The target was the FAD assembly factor SdhE: MTEPAETRLKRLRMRSMRRGIKEMDILLMRFSEARLATLTPAELDLYEVLLEENDQDLYQWVTGQTDPPEHLAPLIAQVRAVSTG

The starting antibody Fv, with heavy (H:) and light (L:) chains each numbered sequentially and target residues left unprefixed, was: VH: EVKLEESGGGLVQPGGSMKLSCVASGFTSRILILNWVRQSPEKGLDWVAEIGSLGGSAVTHYAESVKGRFTISRDDSKNSVYLQMNNLRPEDTGIYYCTPLKNDKYYWGQGTLVTVSA VL: DVVMTQTPLSLPVSLGDQASISCRSSQSLLDSYSSNYLHWFLQKPGQSPKLLIYKVSNRASGVPERFSGSGSGTDFTLKISRVEAEDLGVYFCSQDDLYSMTFGGGTKLEIK

Predicted complex (target, then binder):
Amino acid sequence: MTEPAETRLKRLRMRSMRRGIKEMDILLMRFSEARLATLTPAELDLYEVLLEENDQDLYQWVTGQTDPPEHLAPLIAQVRAVSTG
Amino acid sequence: EVKLEESGGGLVQPGGSMKLSCVASGFTSRILILNWVRQSPEKGLDWVAEIGSLGGSAVTHYAESVKGRFTISRDDSKNSVYLQMNNLRPEDTGIYYCTPLKNDKYYWGQGTLVTVSA
Amino acid sequence: DVVMTQTPLSLPVSLGDQASISCRSSQSLLDSYSSNYLHWFLQKPGQSPKLLIYKVSNRASGVPERFSGSGSGTDFTLKISRVEAEDLGVYFCSQDDLYSMTFGGGTKLEIK
Repeated sequence: MTEPAETRLKRLRMRSMRRGIKEMDILLMRFSEARLATLTPAELDLYEVLLEENDQDLYQWVTGQTDPPEHLAPLIAQVRAVSTG
Repeated sequence: EVKLEESGGGLVQPGGSMKLSCVASGFTSRILILNWVRQSPEKGLDWVAEIGSLGGSAVTHYAESVKGRFTISRDDSKNSVYLQMNNLRPEDTGIYYCTPLKNDKYYWGQGTLVTVSA
Repeated sequence: DVVMTQTPLSLPVSLGDQASISCRSSQSLLDSYSSNYLHWFLQKPGQSPKLLIYKVSNRASGVPERFSGSGSGTDFTLKISRVEAEDLGVYFCSQDDLYSMTFGGGTKLEIK
């Protein structure tokens, strides 16, 4: 059964704000506020994959300490653009 | 190691203005969240303002007691955070600390004293 | 605003005693947003505060095992199993919500 689009967005917004460290709460909340409603279905699928990642890994990718996995790199670049400029 | 150097404090009359600076070094990656916290004998520790890591588009939050009078800003090219304080009041007197957050750990500098007195 | 209340305000001890400091929040820190972001700091005489315990029970780097934190919701405790002279000072609790911090009023740990 397919989840309604609005319900999906609410769920993903909640997961964005409930991370394990405050820095990631803020980063993903800002990204979700700016971009979540405008992501394509394919991008939303990828965002769900991103949200399953470990917070320390996400932090390192967003801040540029390490390179993200190739399949997440485009979405990580969007998160960085919203959060760093 | 991590070093934080606050500066810009001093004596100022009520209604005056002052700009504080904090230079942060020794972190292995960009500091995403920085705060100003102040301490006085009367109020103890009192959070003042926060600025997020979000590049040139800073996310800022202020304690209600300073909203409209204080402005926090940052310059990542200089590893610096600033606090512009306007319309200062005697109750703003205290030691002002720069307190970056990294991996859920708060760091504290030595502080810079602000005295608001006639 | 979350109000953090610490007790006692002053805690006189003998060296080697166990010490216990309480911090109570006016609102539960377990809601979907706060995730128990409760921290403890020690300010030794003449120094700035330094992190002791973060997120209820995690010791900061270099903090001895005699320090432990516990609690959830509204009631939190810092314990020192055997007080040493270097532990004297003022202890503060704090909580973060997503965009702000609030602090307890402090507990002065001092020699009897």

All structures and binding effects described here were predicted by computation, not measured.

The first mutant carried H:I33Y/H:S53Q/H:L101N, one substitution in each heavy-chain CDR. The starting design, which served as the initial reference, had no reliable pose, so its residues had no assignable contacts. Relative to the reference, the substitutions were predicted to disfavor complex formation. The mutant could not be placed reliably either, leaving the loss unexplained.

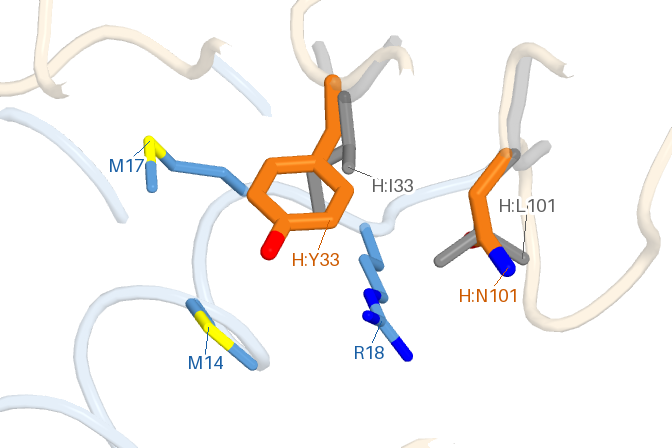
H:I33Y/H:L101N near Met14, Met17 and Arg18, with the reference laid onto the mutant's pose (old side chains gray, new ones orange, target residues blue). In every panel, a dashed line is a polar contact in that particular model; a bond that most other predictions lack is treated as absent in the text.

In H:L32V/H:D104Y/H:Y106A, a CDR-H1 leucine was shortened, while CDR-H3 gained one aromatic ring and lost another. The model suggested that affinity was lower than before. No dependable pose emerged to show why.

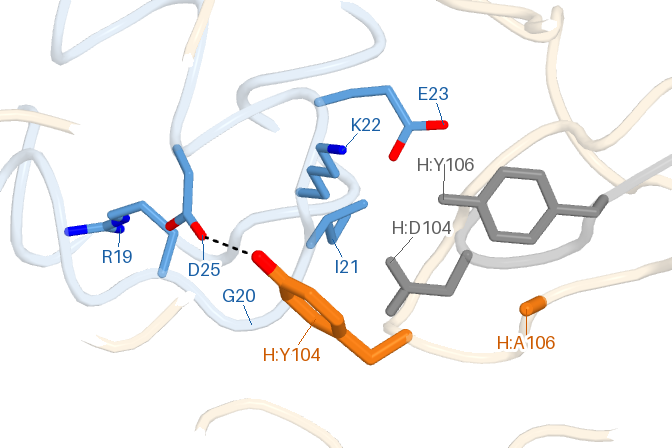
H:D104Y/H:Y106A beside the target stretch from Arg19 to Glu23, and Asp25.

H:S29D/H:L101Y put an acid in CDR-H1 and a tyrosine in CDR-H3. Had the binder taken on this pair, the expected result would have been a loss of binding. The interface again remained undefined.

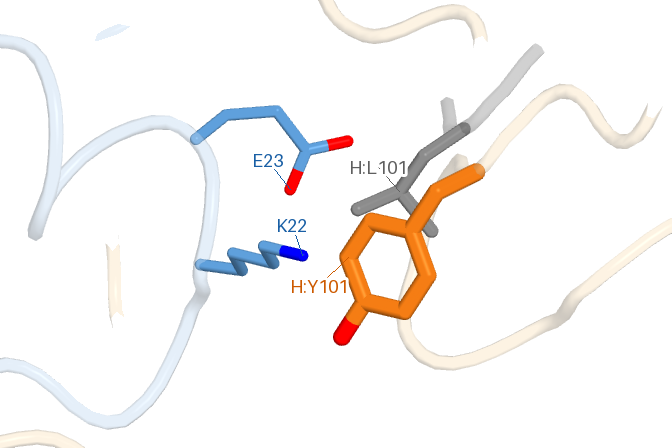
H:L101Y with target Lys22 and Glu23.

H:T28Q/L:D31I lengthened a polar side chain in CDR-H1 and made an acidic CDR-L1 position hydrophobic. The pair was computed to be roughly neutral for binding. It yielded no settled pose, and the reference was kept.

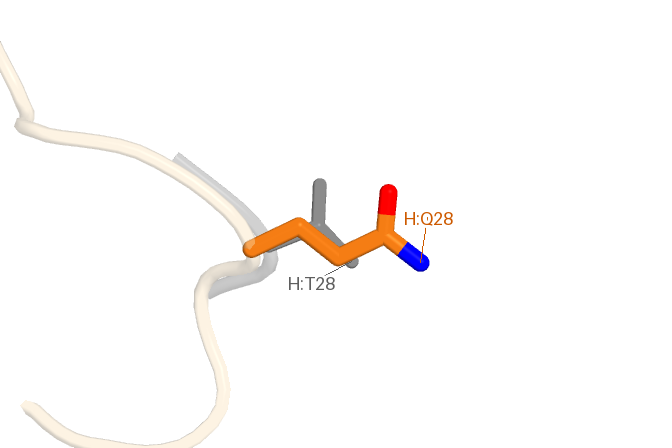
H:T28Q, with the reference laid onto the mutant's pose and no target residue close enough to draw.

H:T28S/H:D104F removed a methyl group in CDR-H1 and exchanged the CDR-H3 aspartate for phenylalanine. Relative to the reference, it seemed in the prediction to disfavor complex formation. Both mutants with an aromatic residue at H:104 had thus fared worse, although neither isolated that substitution or gave trustworthy contacts.

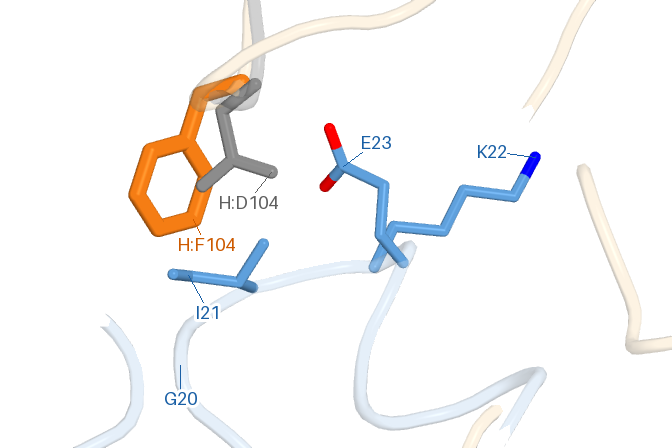
H:D104F with target Gly20, Ile21, Lys22 and Glu23.

H:L32Y/H:S57G/L:D96S added a ring to CDR-H1, a glycine to CDR-H2 and a serine to CDR-L3. Modelled affinity was lower than that of the starting design. The binder's position stayed uncertain, so no structural cause could be given.

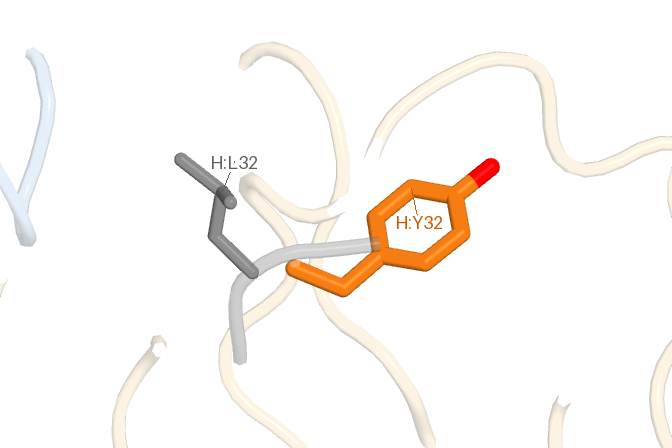
H:L32Y, with the reference laid onto the mutant's pose and no target residue within drawing range.

H:G55V/H:K102L/L:D31L replaced a glycine and two charged residues, none with known contacts, by aliphatic ones. Taking on these substitutions was predicted to bring a large improvement in binding, and the mutant became the reference. In its well-defined pose, H:Leu102 lay against Tyr59, H:Val55 grazed Thr84, and L:Leu31 made no lasting contact. Leucine plausibly suited the aromatic surface of Tyr59 better than a charged lysine, but the three contributions could not be separated.

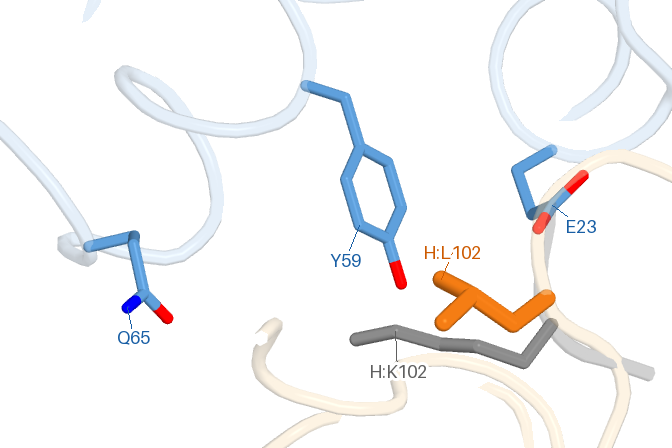
H:K102L with target Glu23, Tyr59 and Gln65.

H:S29T/H:L32F/L:D97N was made on this new reference. H:Ser29 had brushed Tyr59, Gln60 and Gln65, and L:Asp97 had formed a backbone hydrogen bond to Lys22. H:Leu32 had rested on Leu27 and Tyr59, its backbone hydrogen-bonded to the latter. The set was predicted to be highly detrimental to binding. The defined pose was lost, possibly because phenylalanine was too bulky for the leucine's site.

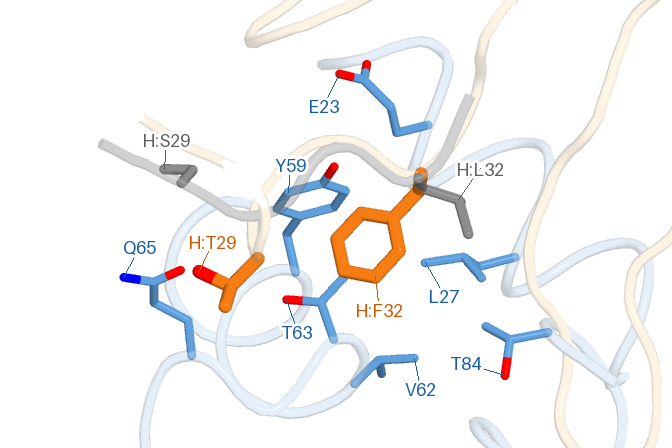
H:L32F/H:S29T laid onto the reference pose, near target residues including Leu27, Tyr59, Thr63 and Gln65.

H:T28V/H:L32N changed the same leucine along with H:Thr28, whose backbone had hydrogen-bonded to Gln65. Relative to the reference, the pair was computed to strongly disfavor complex formation. Again the binder could not be positioned with confidence. This and the preceding mutant suggested that H:32 needed both the size and the hydrophobicity of leucine, though each carried other substitutions.

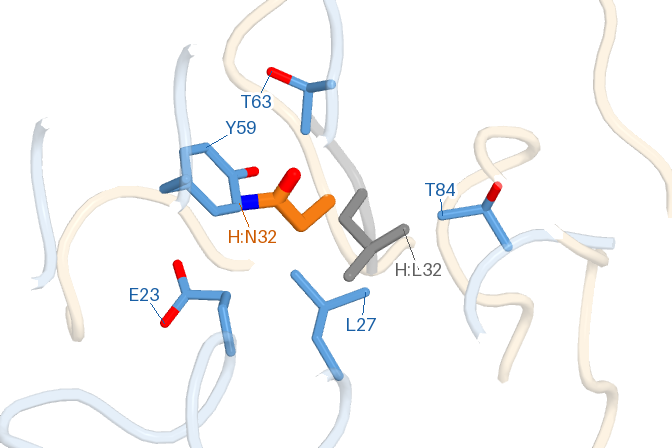
H:L32N laid onto the reference pose, with target Glu23, Leu27, Tyr59, Thr63 and Thr84.

The next mutant was H:G52F/H:L101E/H:Y106L. H:Gly52 had made a backbone hydrogen bond to Arg30, H:Leu101 had packed against Lys22 and Glu23, and H:Tyr106 had only skimmed Lys22. The model suggested higher affinity than before, and all three substitutions were carried forward. H:Phe52 covered Ile26 and Leu27, H:Glu101 formed a salt bridge with Lys22, and H:Leu106 had no stable contact. Nearby, H:Leu32 exchanged Leu27 for Glu23 and Thr63, and H:Arg30 lost hydrogen bonds to Thr63 and Gln65. Burying hydrophobic helix surface and pairing the lysine's charge probably outweighed those losses.

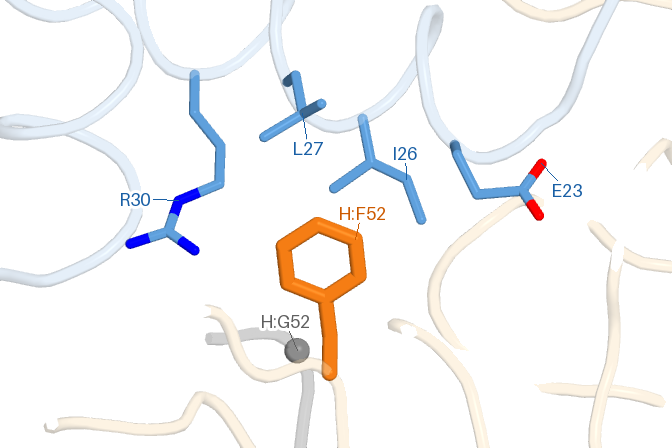
H:G52F with target Glu23, Ile26, Leu27 and Arg30.

H:L102I/L:Y33F/L:D96N altered the leucine on Tyr59, a tyrosine on Met17 and an aspartate salt-bridged to Lys22. Had the binder adopted them, the predicted result would have been a loss of binding. H:Ile102 left Tyr59 and scarcely reached Glu23, L:Phe33 moved to Lys22, Asp25 and Ile26, and L:Asn96 kept only a marginal contact with Lys22. H:Glu101 and L:Leu98 also stopped packing against that lysine. The β-branched isoleucine may have fitted Tyr59 poorly, and the rearrangement around Lys22 may have added to the cost.

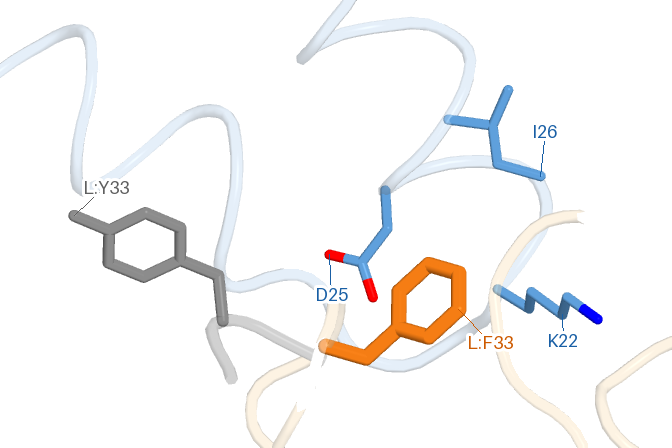
L:Y33F with target Lys22, Asp25 and Ile26, the reference laid onto the mutant's pose.

L:S34A/L:Y37F/L:L98F was confined to the light chain. L:Ser34 had lightly touched Met17, and L:Leu98 had lain against Lys22, Ile26 and Met29. L:Tyr37 had packed against Lys22 and hydrogen-bonded to its backbone and to Asp25. The set was expected to be about neutral for binding and was not retained. L:Ala34 had no steady contact, L:Phe37 lost the hydrogen bonds but packed against Ile21 and Lys22, and L:Phe98 met Lys22, Asp25 and Ile26. New packing and a restored backbone bond from H:Arg30 to Gln65 perhaps offset the missing hydroxyl.

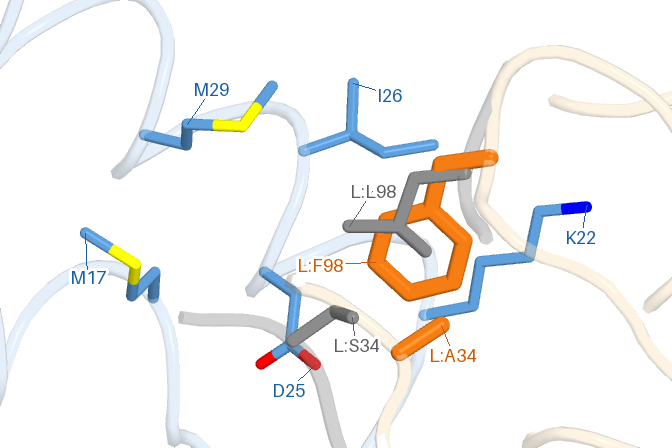
L:L98F/L:S34A with target Met17, Lys22, Asp25, Ile26 and Met29.

H:F52K/H:L54Y/H:N103Q replaced the phenylalanine on Ile26 and Leu27, a leucine on Val62, Thr63 and Arg80, and an asparagine hydrogen-bonded to Gln56 and, through its backbone, Glu23. Relative to the reference, it was predicted to disfavor complex formation severely. H:Lys52 retained only Ile26, H:Tyr54 shifted to Leu27, Arg30 and Ser83, and H:Gln103 preserved the hydrogen bonds. The salt bridge from H:Glu50 to Lys22 and the packing of H:Leu102 on Tyr59 disappeared. A charge on the hydrophobic patch, a larger neighbor at H:54, or both may have unseated the loops.

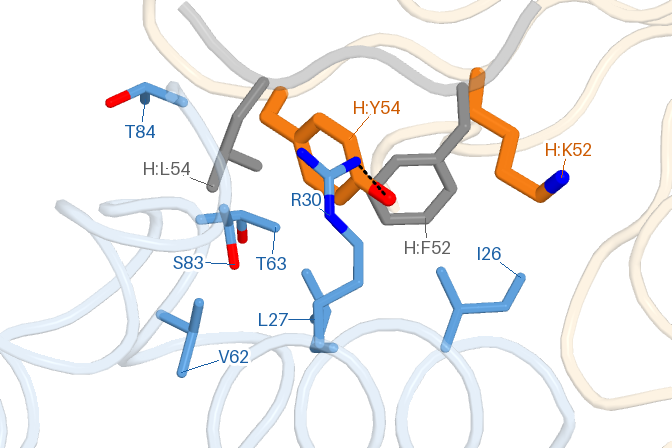
H:L54Y/H:F52K among target residues including Ile26, Leu27, Arg30, Val62, Thr63 and Ser83.

In H:S29Q/H:I33Y, the original serine had been in slight contact with Tyr59 and Gln65, while the isoleucine had sat against Lys22 and Glu23. The model put affinity far lower than before. H:Gln29 gained a hydrogen bond to Gln56 and H:Tyr33 added Ile26, but H:Glu50 again lost its salt bridge with Lys22. The larger ring may have crowded the lysine's site, at a cost the added contacts did not repay.

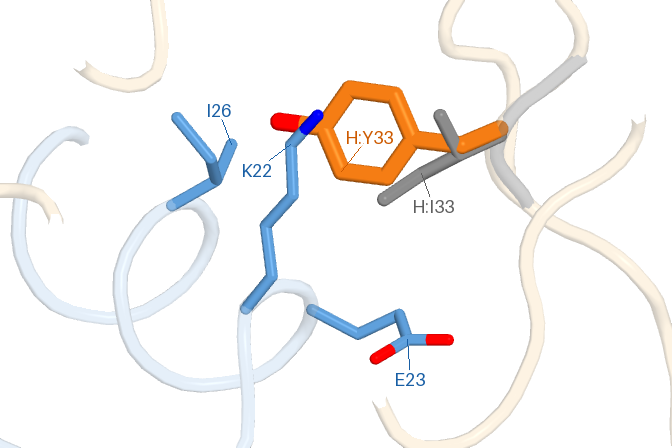
H:I33Y with target Lys22, Glu23 and Ile26.

H:D104N/L:D96I replaced two aspartates. H:Asp104 had packed against Ile21 and hydrogen-bonded to the Lys22 backbone, close to the like-charged Glu23, whereas L:Asp96 had formed a salt bridge with Lys22. Adopting the pair gave a predicted improvement in binding, and this mutant became the reference. H:Asn104 kept Ile21 and hydrogen-bonded to the Gly20 backbone, while L:Ile96 hardly met Lys22. H:Leu32 regained Leu27, H:Ile33 reached Ile26, and the L:Asp97 backbone bonded to Lys22. Asparagine probably relieved repulsion from Glu23 while remaining small and polar, unlike the aromatics tried there earlier. The salt bridge from L:96 appeared dispensable here, perhaps because H:Glu50 and H:Glu101 still paired with the lysine.

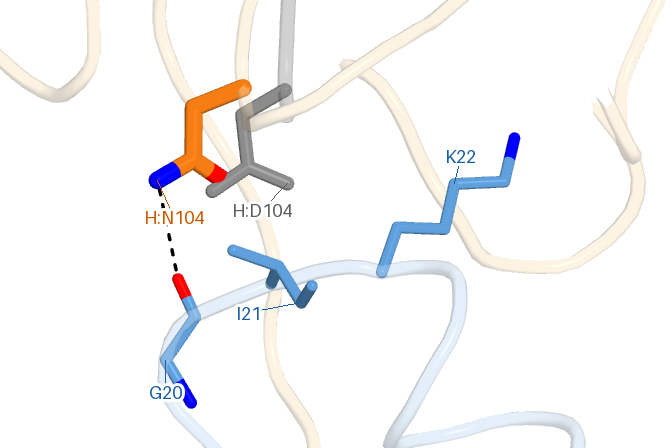
H:D104N with target Gly20, Ile21 and Lys22.

H:E101L/H:L102A/L:L98G changed the glutamate paired with Lys22, the leucine on Tyr59 and the leucine then lying on Asp25, Ile26 and Met29. Relative to the reference, the set was computed to be strongly detrimental to binding. H:Leu101 touched Lys22 without a salt bridge, H:Ala102 merely grazed Glu23, and L:Gly98 offered only a backbone hydrogen bond to Arg30. H:Glu50 and H:Phe52 also engaged Arg30, which apparently did not make up for the lost charge pair and hydrophobic packing.

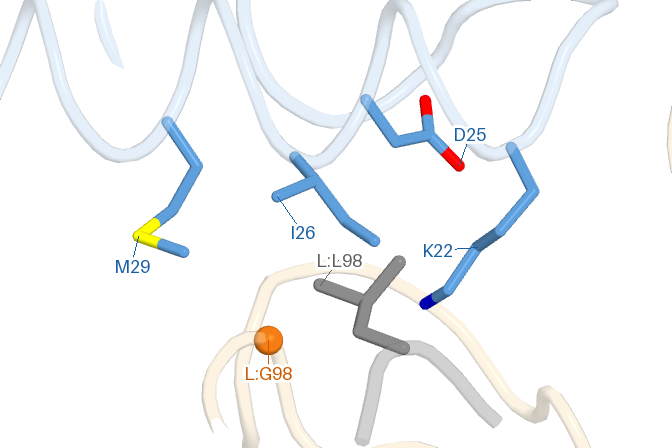
L:L98G with target Lys22, Asp25, Ile26 and Met29.

The best design overall, predicted to bind far better than the start, combined H:G52F/H:G55V/H:L101E/H:K102L/H:D104N/H:Y106L with L:D31L/L:D96I: VH: EVKLEESGGGLVQPGGSMKLSCVASGFTSRILILNWVRQSPEKGLDWVAEIFSLVGSAVTHYAESVKGRFTISRDDSKNSVYLQMNNLRPEDTGIYYCTPELNNKLYWGQGTLVTVSA VL: DVVMTQTPLSLPVSLGDQASISCRSSQSLLLSYSSNYLHWFLQKPGQSPKLLIYKVSNRASGVPERFSGSGSGTDFTLKISRVEAEDLGVYFCSQIDLYSMTFGGGTKLEIK

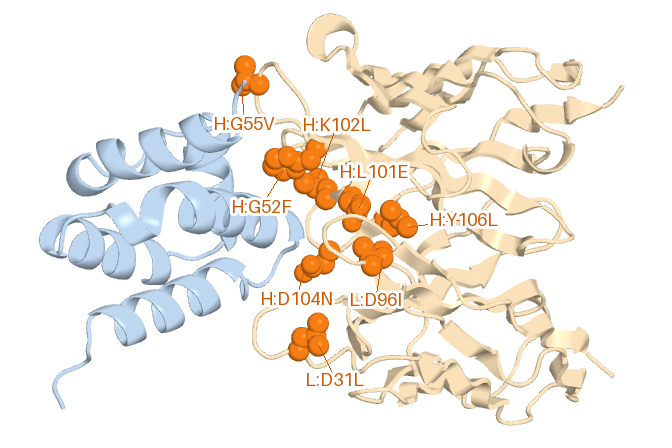
The whole final complex, with the target pale blue, the binder pale orange and side chains that differ from the start as orange spheres.

The predictions favored a binder that surrounded Lys22 with acidic side chains at H:50 and H:101 and an isoleucine at H:33. Beside this site they favored neutral hydrogen-bonding residues: H:Asn104 at the Gly20 backbone, H:Asn103 at Gln56, and L:Ser35 and L:Tyr37 at Asp25, although the tyrosine hydroxyl seemed replaceable. Hydrophobic side chains carried much of the rest. H:Phe52 and L:Leu98 covered the helical face of Ile26, Leu27 and Met29, leucines at H:32 and H:102 met Tyr59, and H:Leu54 and H:Val55 reached the region around Thr84.

Because substitutions were always tested in groups, these positional preferences remained inferences. The predictions argued against aromatic residues at H:32, H:33, H:54 and H:104, a polar residue at H:32, a positive charge at H:52, an acid at H:104 next to Glu23, shortening or β-branching H:Leu102, and removing the side chain of L:Leu98.